# Mutating a nanobody against bacterial serine acetyltransferase

A loop proline, flanked by an alanine and an asparagine, marks this site on bacterial serine acetyltransferase, an enzyme of cysteine biosynthesis. The binder is a 121-residue nanobody. All structures and outcomes here are model predictions, untested at the bench.

Target sequence: MMIHPYNITITPYATLGKNVNILKGATIGISNGKRAGAPTIGNSVYIGINSTIIGGINIGDDVMIAPNTFVNCDIPSHSVVIGNPCKIVSKDNATKQYIYYKV

Starting nanobody: DVQLQESGGGSVQAGGSLTLSCTASGLIDGFIYFGWYRQAPGKERELIATILPKDIKYYKDSVQGRFIITRDNTGDNTKSTVTLQMNRLKPEDTAVYYCNTIDLRTAKQTWGQGTRVTVSS

Here is the predicted structure of the unmutated complex.
């Protein structure tokens, strides 16, 4: 599910789970270098405005990626991810209040 | 609409300290990203510090350990004040500093007018 879909770029090789909210300006892309390939993204993931996720990485479930964040490494489930280079903070229910879900 | 009021800039000698303040009003529910950015002459605007809900913080490496971002927890969800304590200031910290808010649910972004900081050697 995409909220405010302007300027969103997603490689067709990425794998996304359920309840992935992608905000405007976000990029999900491939890498040909370190961590080659496309991202695999789990369930209940918030991808904040202008964030970038690249490479053959695994992002778990319940991950909040803050605005303006650059992700090029594996992210465990139950995380808040912020900054460039990104910082990973363990957080239960990281997305609970941010993810819009429709049945 | 969110409105931002910034204060606390000025001139200081290298090694000194300044505190910047940003008060956001017109907030609805308090799920707000606060970012401090700066723009030095001839350079691009850069993110230097962030505070998220639950006081999750980020600092750019160049300011880590010298700058401290804090939020005033007054309990009023329509208004929030965030401060940036800047210690051991260097001439390269000279810039216009901008407060930025992003509503994490709507993606609405608001910028402050900017606060000048000058650090002389």
């Amino acid at each position: 599910m995409m909220i405010h879909p302007y300027n969103i770029t997603i490689t067709p090789y990425a794998t996304l789970g359920k309840n992935v909210n992608i905000l405007k300006g976000a990029t999900i892309g491939i890498s040909n270098g370190k961590r080659a390939g496309a991202p695999t993204i789990g369930n209940s993931v918030y991808i904040g405005i202008n964030s970038t996720i690249i490479g053959g990485i695994n992002i778990g479930d319940d991950v909040m990626i803050a605005p303006n964040t650059f992700v090029n490494c594996d992210i465990p489930s139950h995380s808040v991810v912020i900054g460039n280079p990104c910082k990973i903070v363990s957080k239960d229910n990281a997305t609970k209040q941010y993810i819009y879900y429709k049945v | 609409d969110v409105q931002l009021q910034e204060s606390g800039g000025g001139s200081v000698q290298a090694g000194g300290s300044l505190t910047l303040s940003c008060t956001a009003s017109g907030l609805i529910d308090g799920f707000i990203y606060f970012g401090w950015y700066r723009q030095a002459p001839g350079k691009e605007r850069e993110l230097i510090a962030t505070i998220l809900p639950k006081d999750i913080k980020y600092y750019k490496d160049s300011v880590q350990g010298r700058f401290i971002i804090t939020r005033d927890n007054t309990g009023d969800n329509t208004k929030s004040t965030v401060t940036l304590q800047m210690n051991r200031l260097k001439p390269e910290d000279t810039a216009v500093y901008y407060c930025n808010t992003i509503d994490l649910r709507t993606a609405k972004q608001t910028w402050g007018q900017g606060t000048r900081v000058t650090v002389s050697s």

Numbering is sequential along each chain, not by an antibody scheme. Mutations are always in the binder, and each design is built on and compared with the reference, the best design so far.

## 1. L52T, L104I

L52 in CDR2 rests against target A66 and I82. L104 in CDR3 contacts target M64, P67 and Y98, and its backbone hydrogen-bonds to target Y46. Against the reference, the pair is predicted to give a far poorer binder. No reliable pose emerges. Both replacements branch at the beta carbon, which may fit badly, but their effects can't be separated.

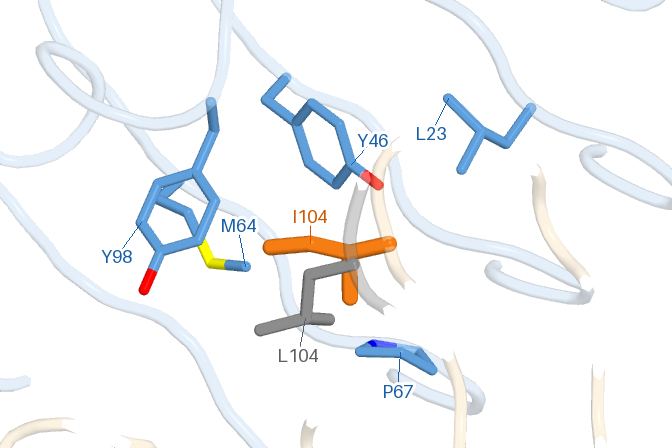
L104I near target Y46, M64, P67 and Y98, with the old side chain gray, the new one orange and target residues blue. Here and below, any dashes link polar atoms that lie close in one sampled model; some don't hold up in repeat predictions, and the text doesn't count them.

## 2. Y58L, L104V

Y58 in CDR2 covers target I82 and G83, while L104 meets target M64, P67 and Y98. The computed call is strongly unfavorable. The nanobody can't be placed with confidence; valine may be too short to replace leucine's contacts.

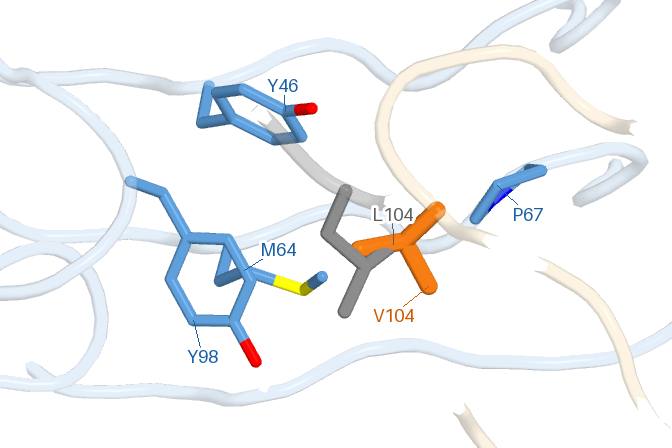
L104V beside target Y46, M64, P67 and Y98.

## 3. Y33W, I56K, Y58A, L104F

Y33 in CDR1 lies against target P67, I56 in CDR2 against target V80, and Y58 and L104 sit as before. According to the model, these mutations sharply decrease binding. The pose is uncertain, though added bulk around the proline and a charge facing valine are plausible liabilities.

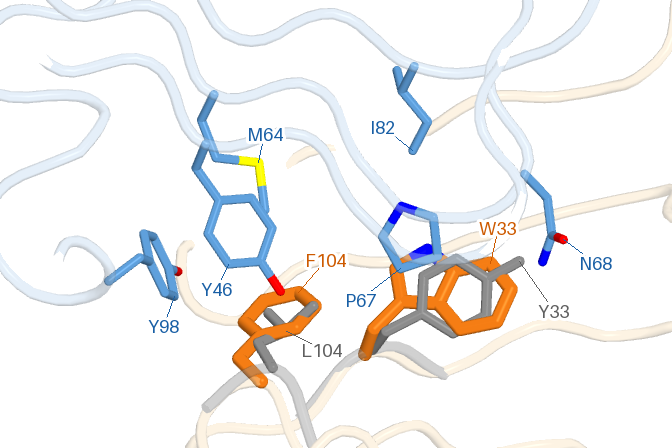
L104F and Y33W, overlaid on the reference pose, near target M64, P67, N68 and Y98.

## 4. F31W, Y33R, L104R, R105S

F31 in CDR1 contacts target Q97 and Y98, Y33 and L104 share target P67, and R105 hydrogen-bonds to the target Q97 backbone. The prediction is a much weaker binder. There is no dependable pose, perhaps because arginines suit the nonpolar proline surface poorly.

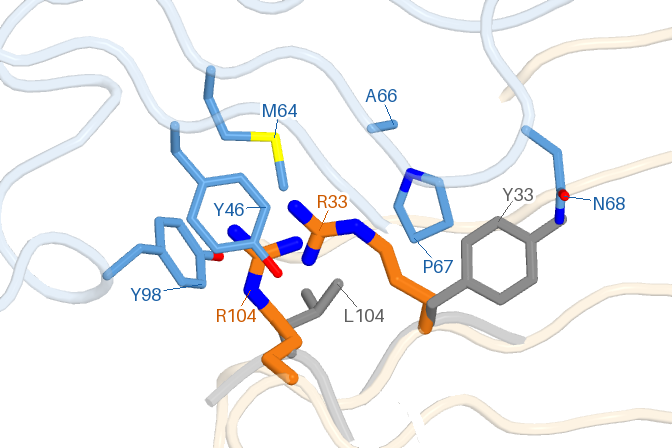
L104R and Y33R, overlaid on the reference pose, around target M64, P67 and N68.

## 5. F31Q, Y33W, K57E, T106I

F31 meets target Q97 and Y98, Y33 meets target P67, and T106's backbone hydrogen-bonds to target H4. K57 has no steady partner. The predicted effect on binding is unfavorable. W33 keeps the proline contact, but Q31 only grazes target Y98, and neither E57 nor I106 engages steadily. The lost contacts may contribute.

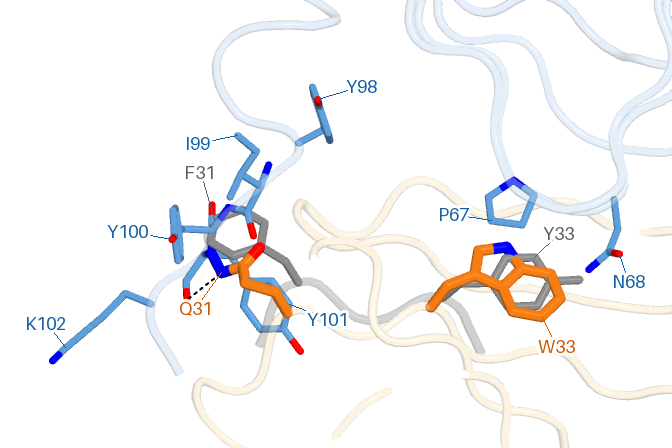
F31Q and Y33W near target P67, N68 and Y98.

## 6. L52P, I56L, L104I, Q109A

L52 and I56 cover target A66, I82 and V80, L104 sits by target M64, and Q109 in CDR3 brushes target I49. In the model, binding drops steeply. No trustworthy pose results. Proline could distort CDR2, and L104I recurs from design 1.

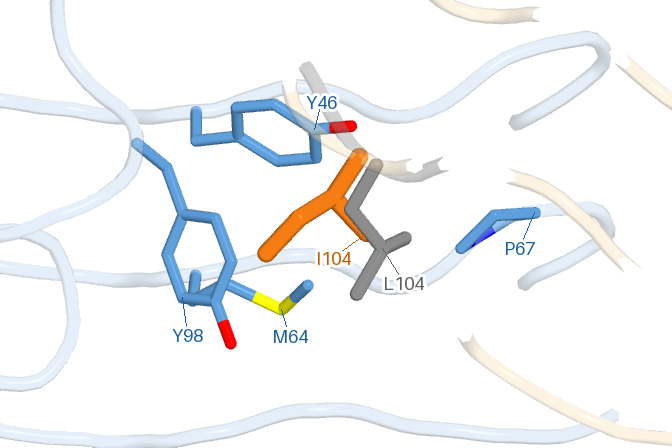
L104I, overlaid on the reference pose, beside target Y46, M64, P67 and Y98.

## 7. F31Q, L52I, R105L, A107M

F31 and R105 both engage target Q97, L52 contacts target A66 and I82, and A107 skims target H4, L23, K24 and I49. This set is predicted to leave a poorer binder.

M107 now leans on target H4 and L23, I52 keeps target I82, and Y33 gains a hydrogen bond to target N68. But Q31 and L105 make only glancing contact, and the hydrogen bonds from positions 105 and 106 disappear, possibly outweighing the gains.

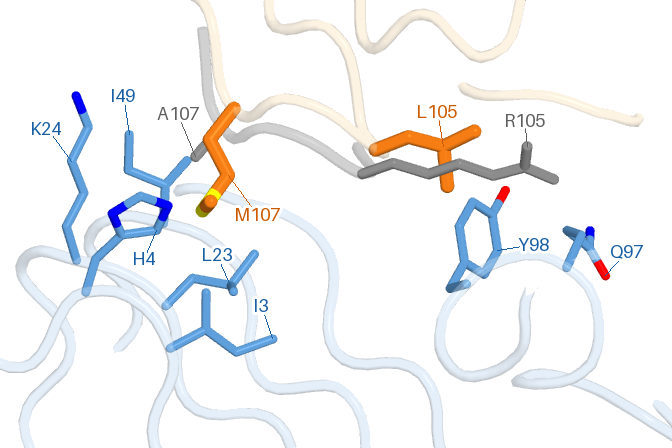
A107M and R105L with target H4, L23, Q97 and Y98.

## 8. L52I, Q109E

L52 touches target A66 and I82, and Q109 just reaches target I49. The computed verdict is favorable, so this becomes the reference.

I52 contacts target I82, while E109 brushes target I49 and N50 without a salt bridge. Y33 bonds to target N68, as in design 7, hinting that the shared L52I adjusts the fit. Neither mutation is isolated, though.

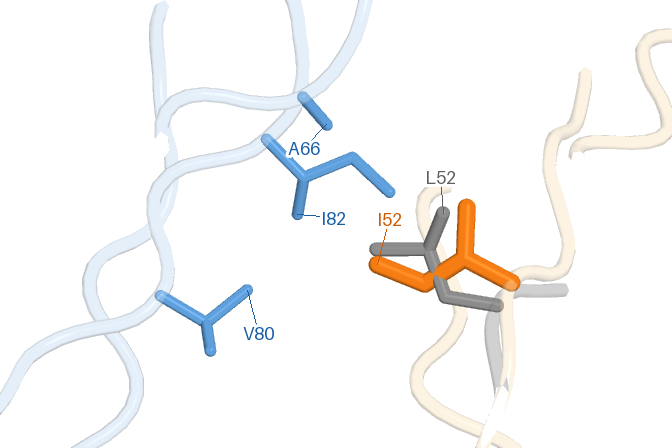
L52I beside target A66, V80 and I82.

## 9. F31I, I52V

F31 lies against target Q97 and Y98, and I52 against target I82. According to the model, binding is about unchanged, and the reference stays. Both smaller hydrophobes keep their partners, so they seem adequate substitutes. Binder P53 gains contact with target Y98 as T50 loses target I82.

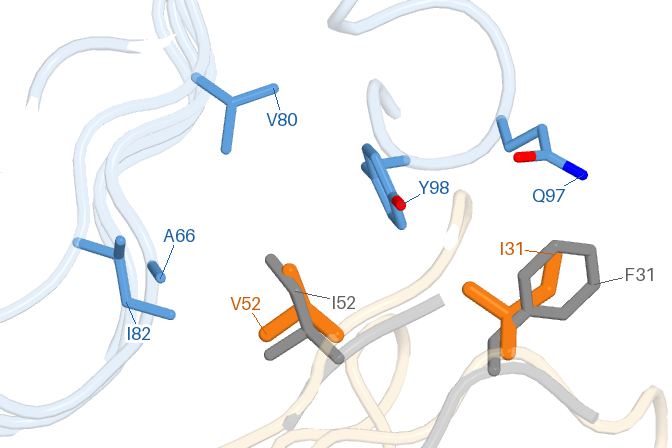
I52V and F31I near target I82, Q97 and Y98.

## 10. I56W, L104Y

I56 contacts target V80, and L104 nestles among target M64, P67 and Y98. Against the reference, the expected result is a far poorer binder. The pose becomes unreliable; large rings may crowd surfaces that accommodate aliphatic side chains.

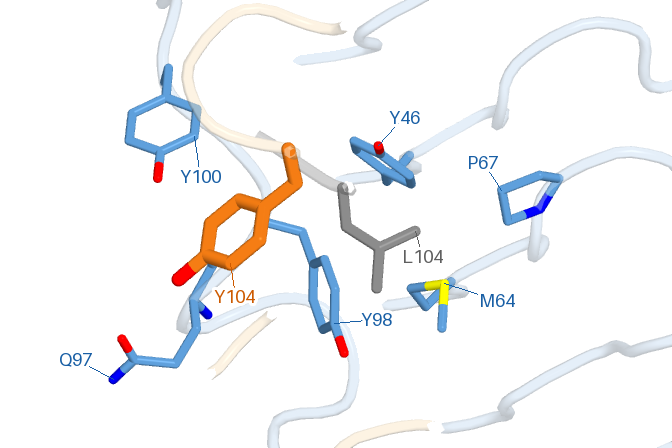
L104Y among target Y46, M64, P67 and Y98.

## 11. F31N, L104K

F31 and L104 both touch target Y98, with L104 also on target M64 and P67. The predicted effect is heavily unfavorable. No convincing pose appears, and burying lysine's charge in that nonpolar patch would probably be costly.

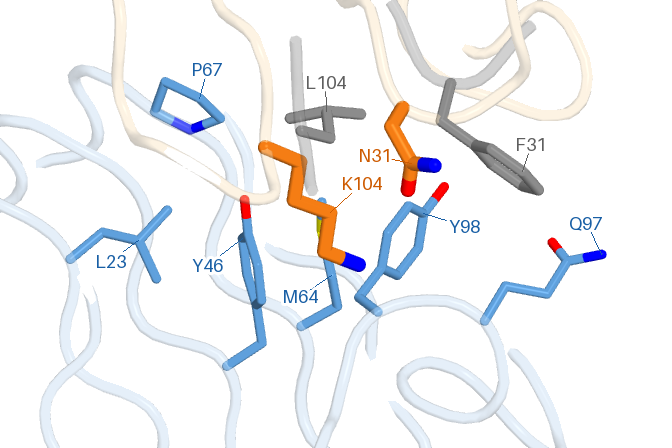
L104K and F31N, overlaid on the reference pose, near target M64, P67, Q97 and Y98.

## 12. F31G, Y33Q

F31 contacts target Q97 and Y98, while Y33 rests on target P67 and hydrogen-bonds to target N68. According to the model, the pair increases binding, making it the new reference.

Q33 keeps the proline contact, but G31 has no steady partner. Y33's hydrogen bond goes, as do framework Y37's bond to target N68 and T50's contact with target I82. The contacts don't explain this gain; a slimmer, more flexible CDR1 may settle more easily.

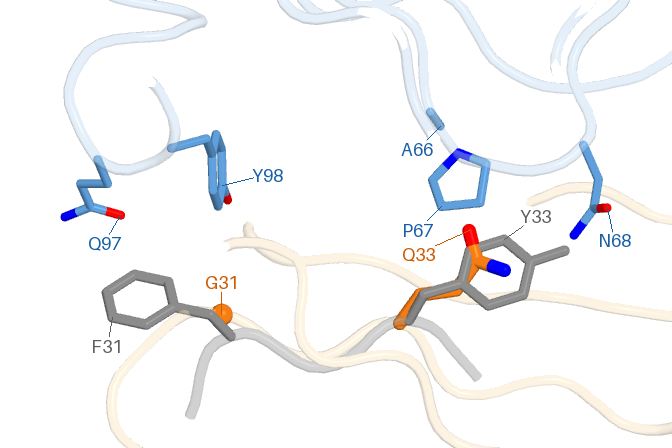
Y33Q and F31G near target P67, N68, Q97 and Y98.

## 13. G31F, Q33Y, P53S, K57T

G31 has no steady contact, Q33 meets target P67, P53 grazes target Y98, and K57's backbone bonds to target K87. The prediction is a weaker binder.

The restored aromatics recover their contacts, Y37 rebinds target N68, and S53 and T57 behave like their predecessors. However, binder K54 loses target K91 and I56 loses target V89, suggesting that CDR2 shifts.

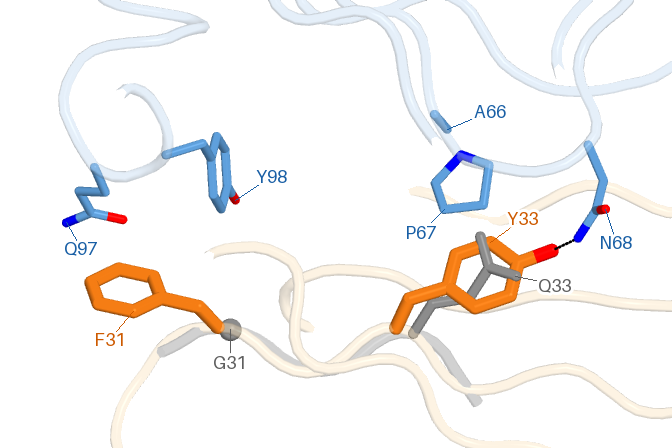
Q33Y and G31F with target P67, N68, Q97 and Y98.

## 14. P53S, Y58A, A107S, K108E

P53 brushes target Y98, Y58 covers target I82 and G83, A107 contacts target L23, and K108 has no steady partner. The computed call is favorable, and these mutations join the reference.

A58 retains target I82, S107 makes only light contacts, and S53 and E108 make no steady ones. Q33 gains a hydrogen bond to the target P67 backbone, and Y37 and T50 recover their partners, though K54 loses target K91. Removing the tyrosine ring may allow closer seating, but no single mutation can take credit.

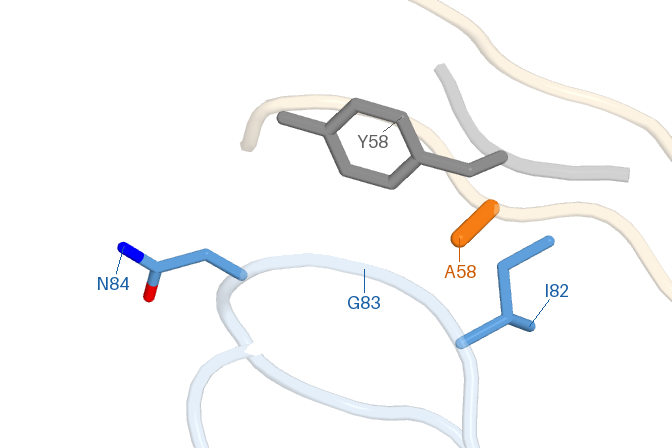
Y58A beside target I82, G83 and N84.

## 15. G31Y, I52L, K57R, L104F

G31 skims target Y98, I52 contacts target I82, K57 grazes target I82 and K87, and L104 holds its usual patch. In the model, binding falls sharply.

Y31 bonds to the target Q97 backbone, and R57 remains marginal. F104 contacts target Y46, M64, P67 and Y98 but lacks the backbone hydrogen bond. L52 loosens from target I82, and E109 loses its hold on target I49. The ring at 104 may be wedging the partners apart.

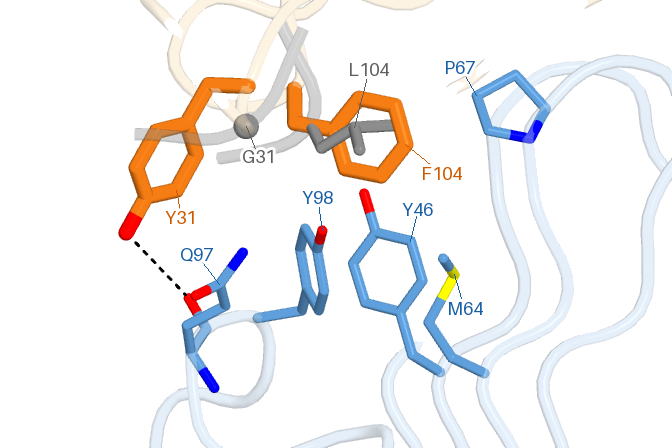
L104F and G31Y among target Y46, M64, P67, Q97 and Y98.

## 16. Q33Y, A58S

Q33 touches target P67 and bonds to its backbone, while A58 meets target I82. Against the reference, this is predicted to be a poorer binder.

Y33 keeps the proline contact but bonds to target N68 instead, and S58 still touches target I82. In the framework, L47 gains target N68 and D61 loses target P85. Together with designs 12 and 13, this suggests glutamine suits position 33 better than tyrosine.

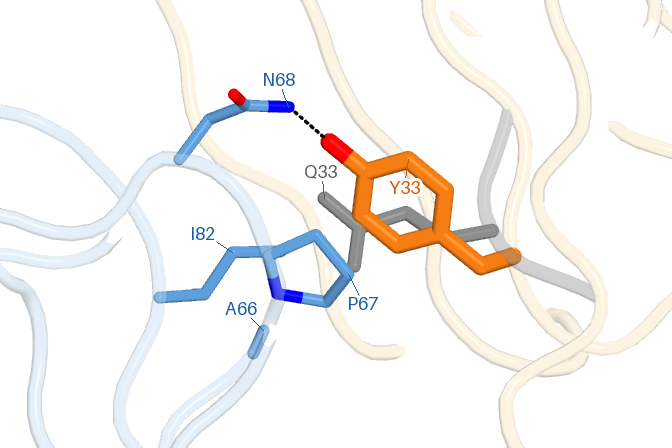
Q33Y near target A66, P67 and N68.

## 17. I56W, T106F

I56 spans target V80, I82 and V89, and T106 no longer has a steady contact. The modelled effect is unfavorable. W56 keeps target V80 and V89 but trades I82 for K91, while F106 finds no stable partner. Tryptophan may fit this strand surface less snugly.

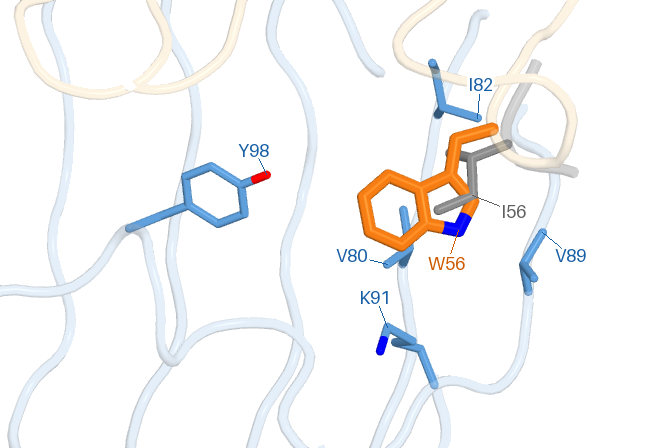
I56W with target V80, I82, V89 and K91.

## What this target wants from a binder

Design 14 is the overall best, predicted to bind far better than the start, with a confidently modelled interface. It carries F31G, Y33Q, L52I, P53S, Y58A, A107S, K108E and Q109E.

Final nanobody: DVQLQESGGGSVQAGGSLTLSCTASGLIDGGIQFGWYRQAPGKERELIATIISKDIKAYKDSVQGRFIITRDNTGDNTKSTVTLQMNRLKPEDTAVYYCNTIDLRTSEETWGQGTRVTVSS

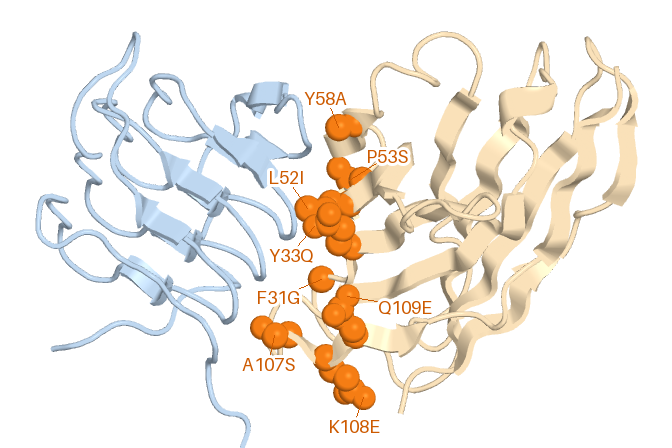
The final complex, with the target pale blue, the binder pale orange and mutated side chains as orange spheres.

The predictions favor leucine at binder position 104, against target M64, P67 and Y98, with its backbone bonded to target Y46. Every design replacing it fares far worse, although none changes it alone. Around the proline, they favor Q33 bonding to its backbone, Y37 bonding to target N68, and I102 bridging target I49 and P67. R105 supplies a hydrogen bond to the target Q97 backbone.

On the target's V80, I82 and V89 surface, the models prefer compact, largely nonpolar side chains: T50, isoleucine or perhaps valine at 52, I56 and A58. D61 on target P85 and E109 on target I49 complete the rim, and position 31 can do without a side chain.

The predictions argue against rings, charges or beta branching at 104, tryptophan at 56, and restoring the CDR1 aromatics, even where these add contacts.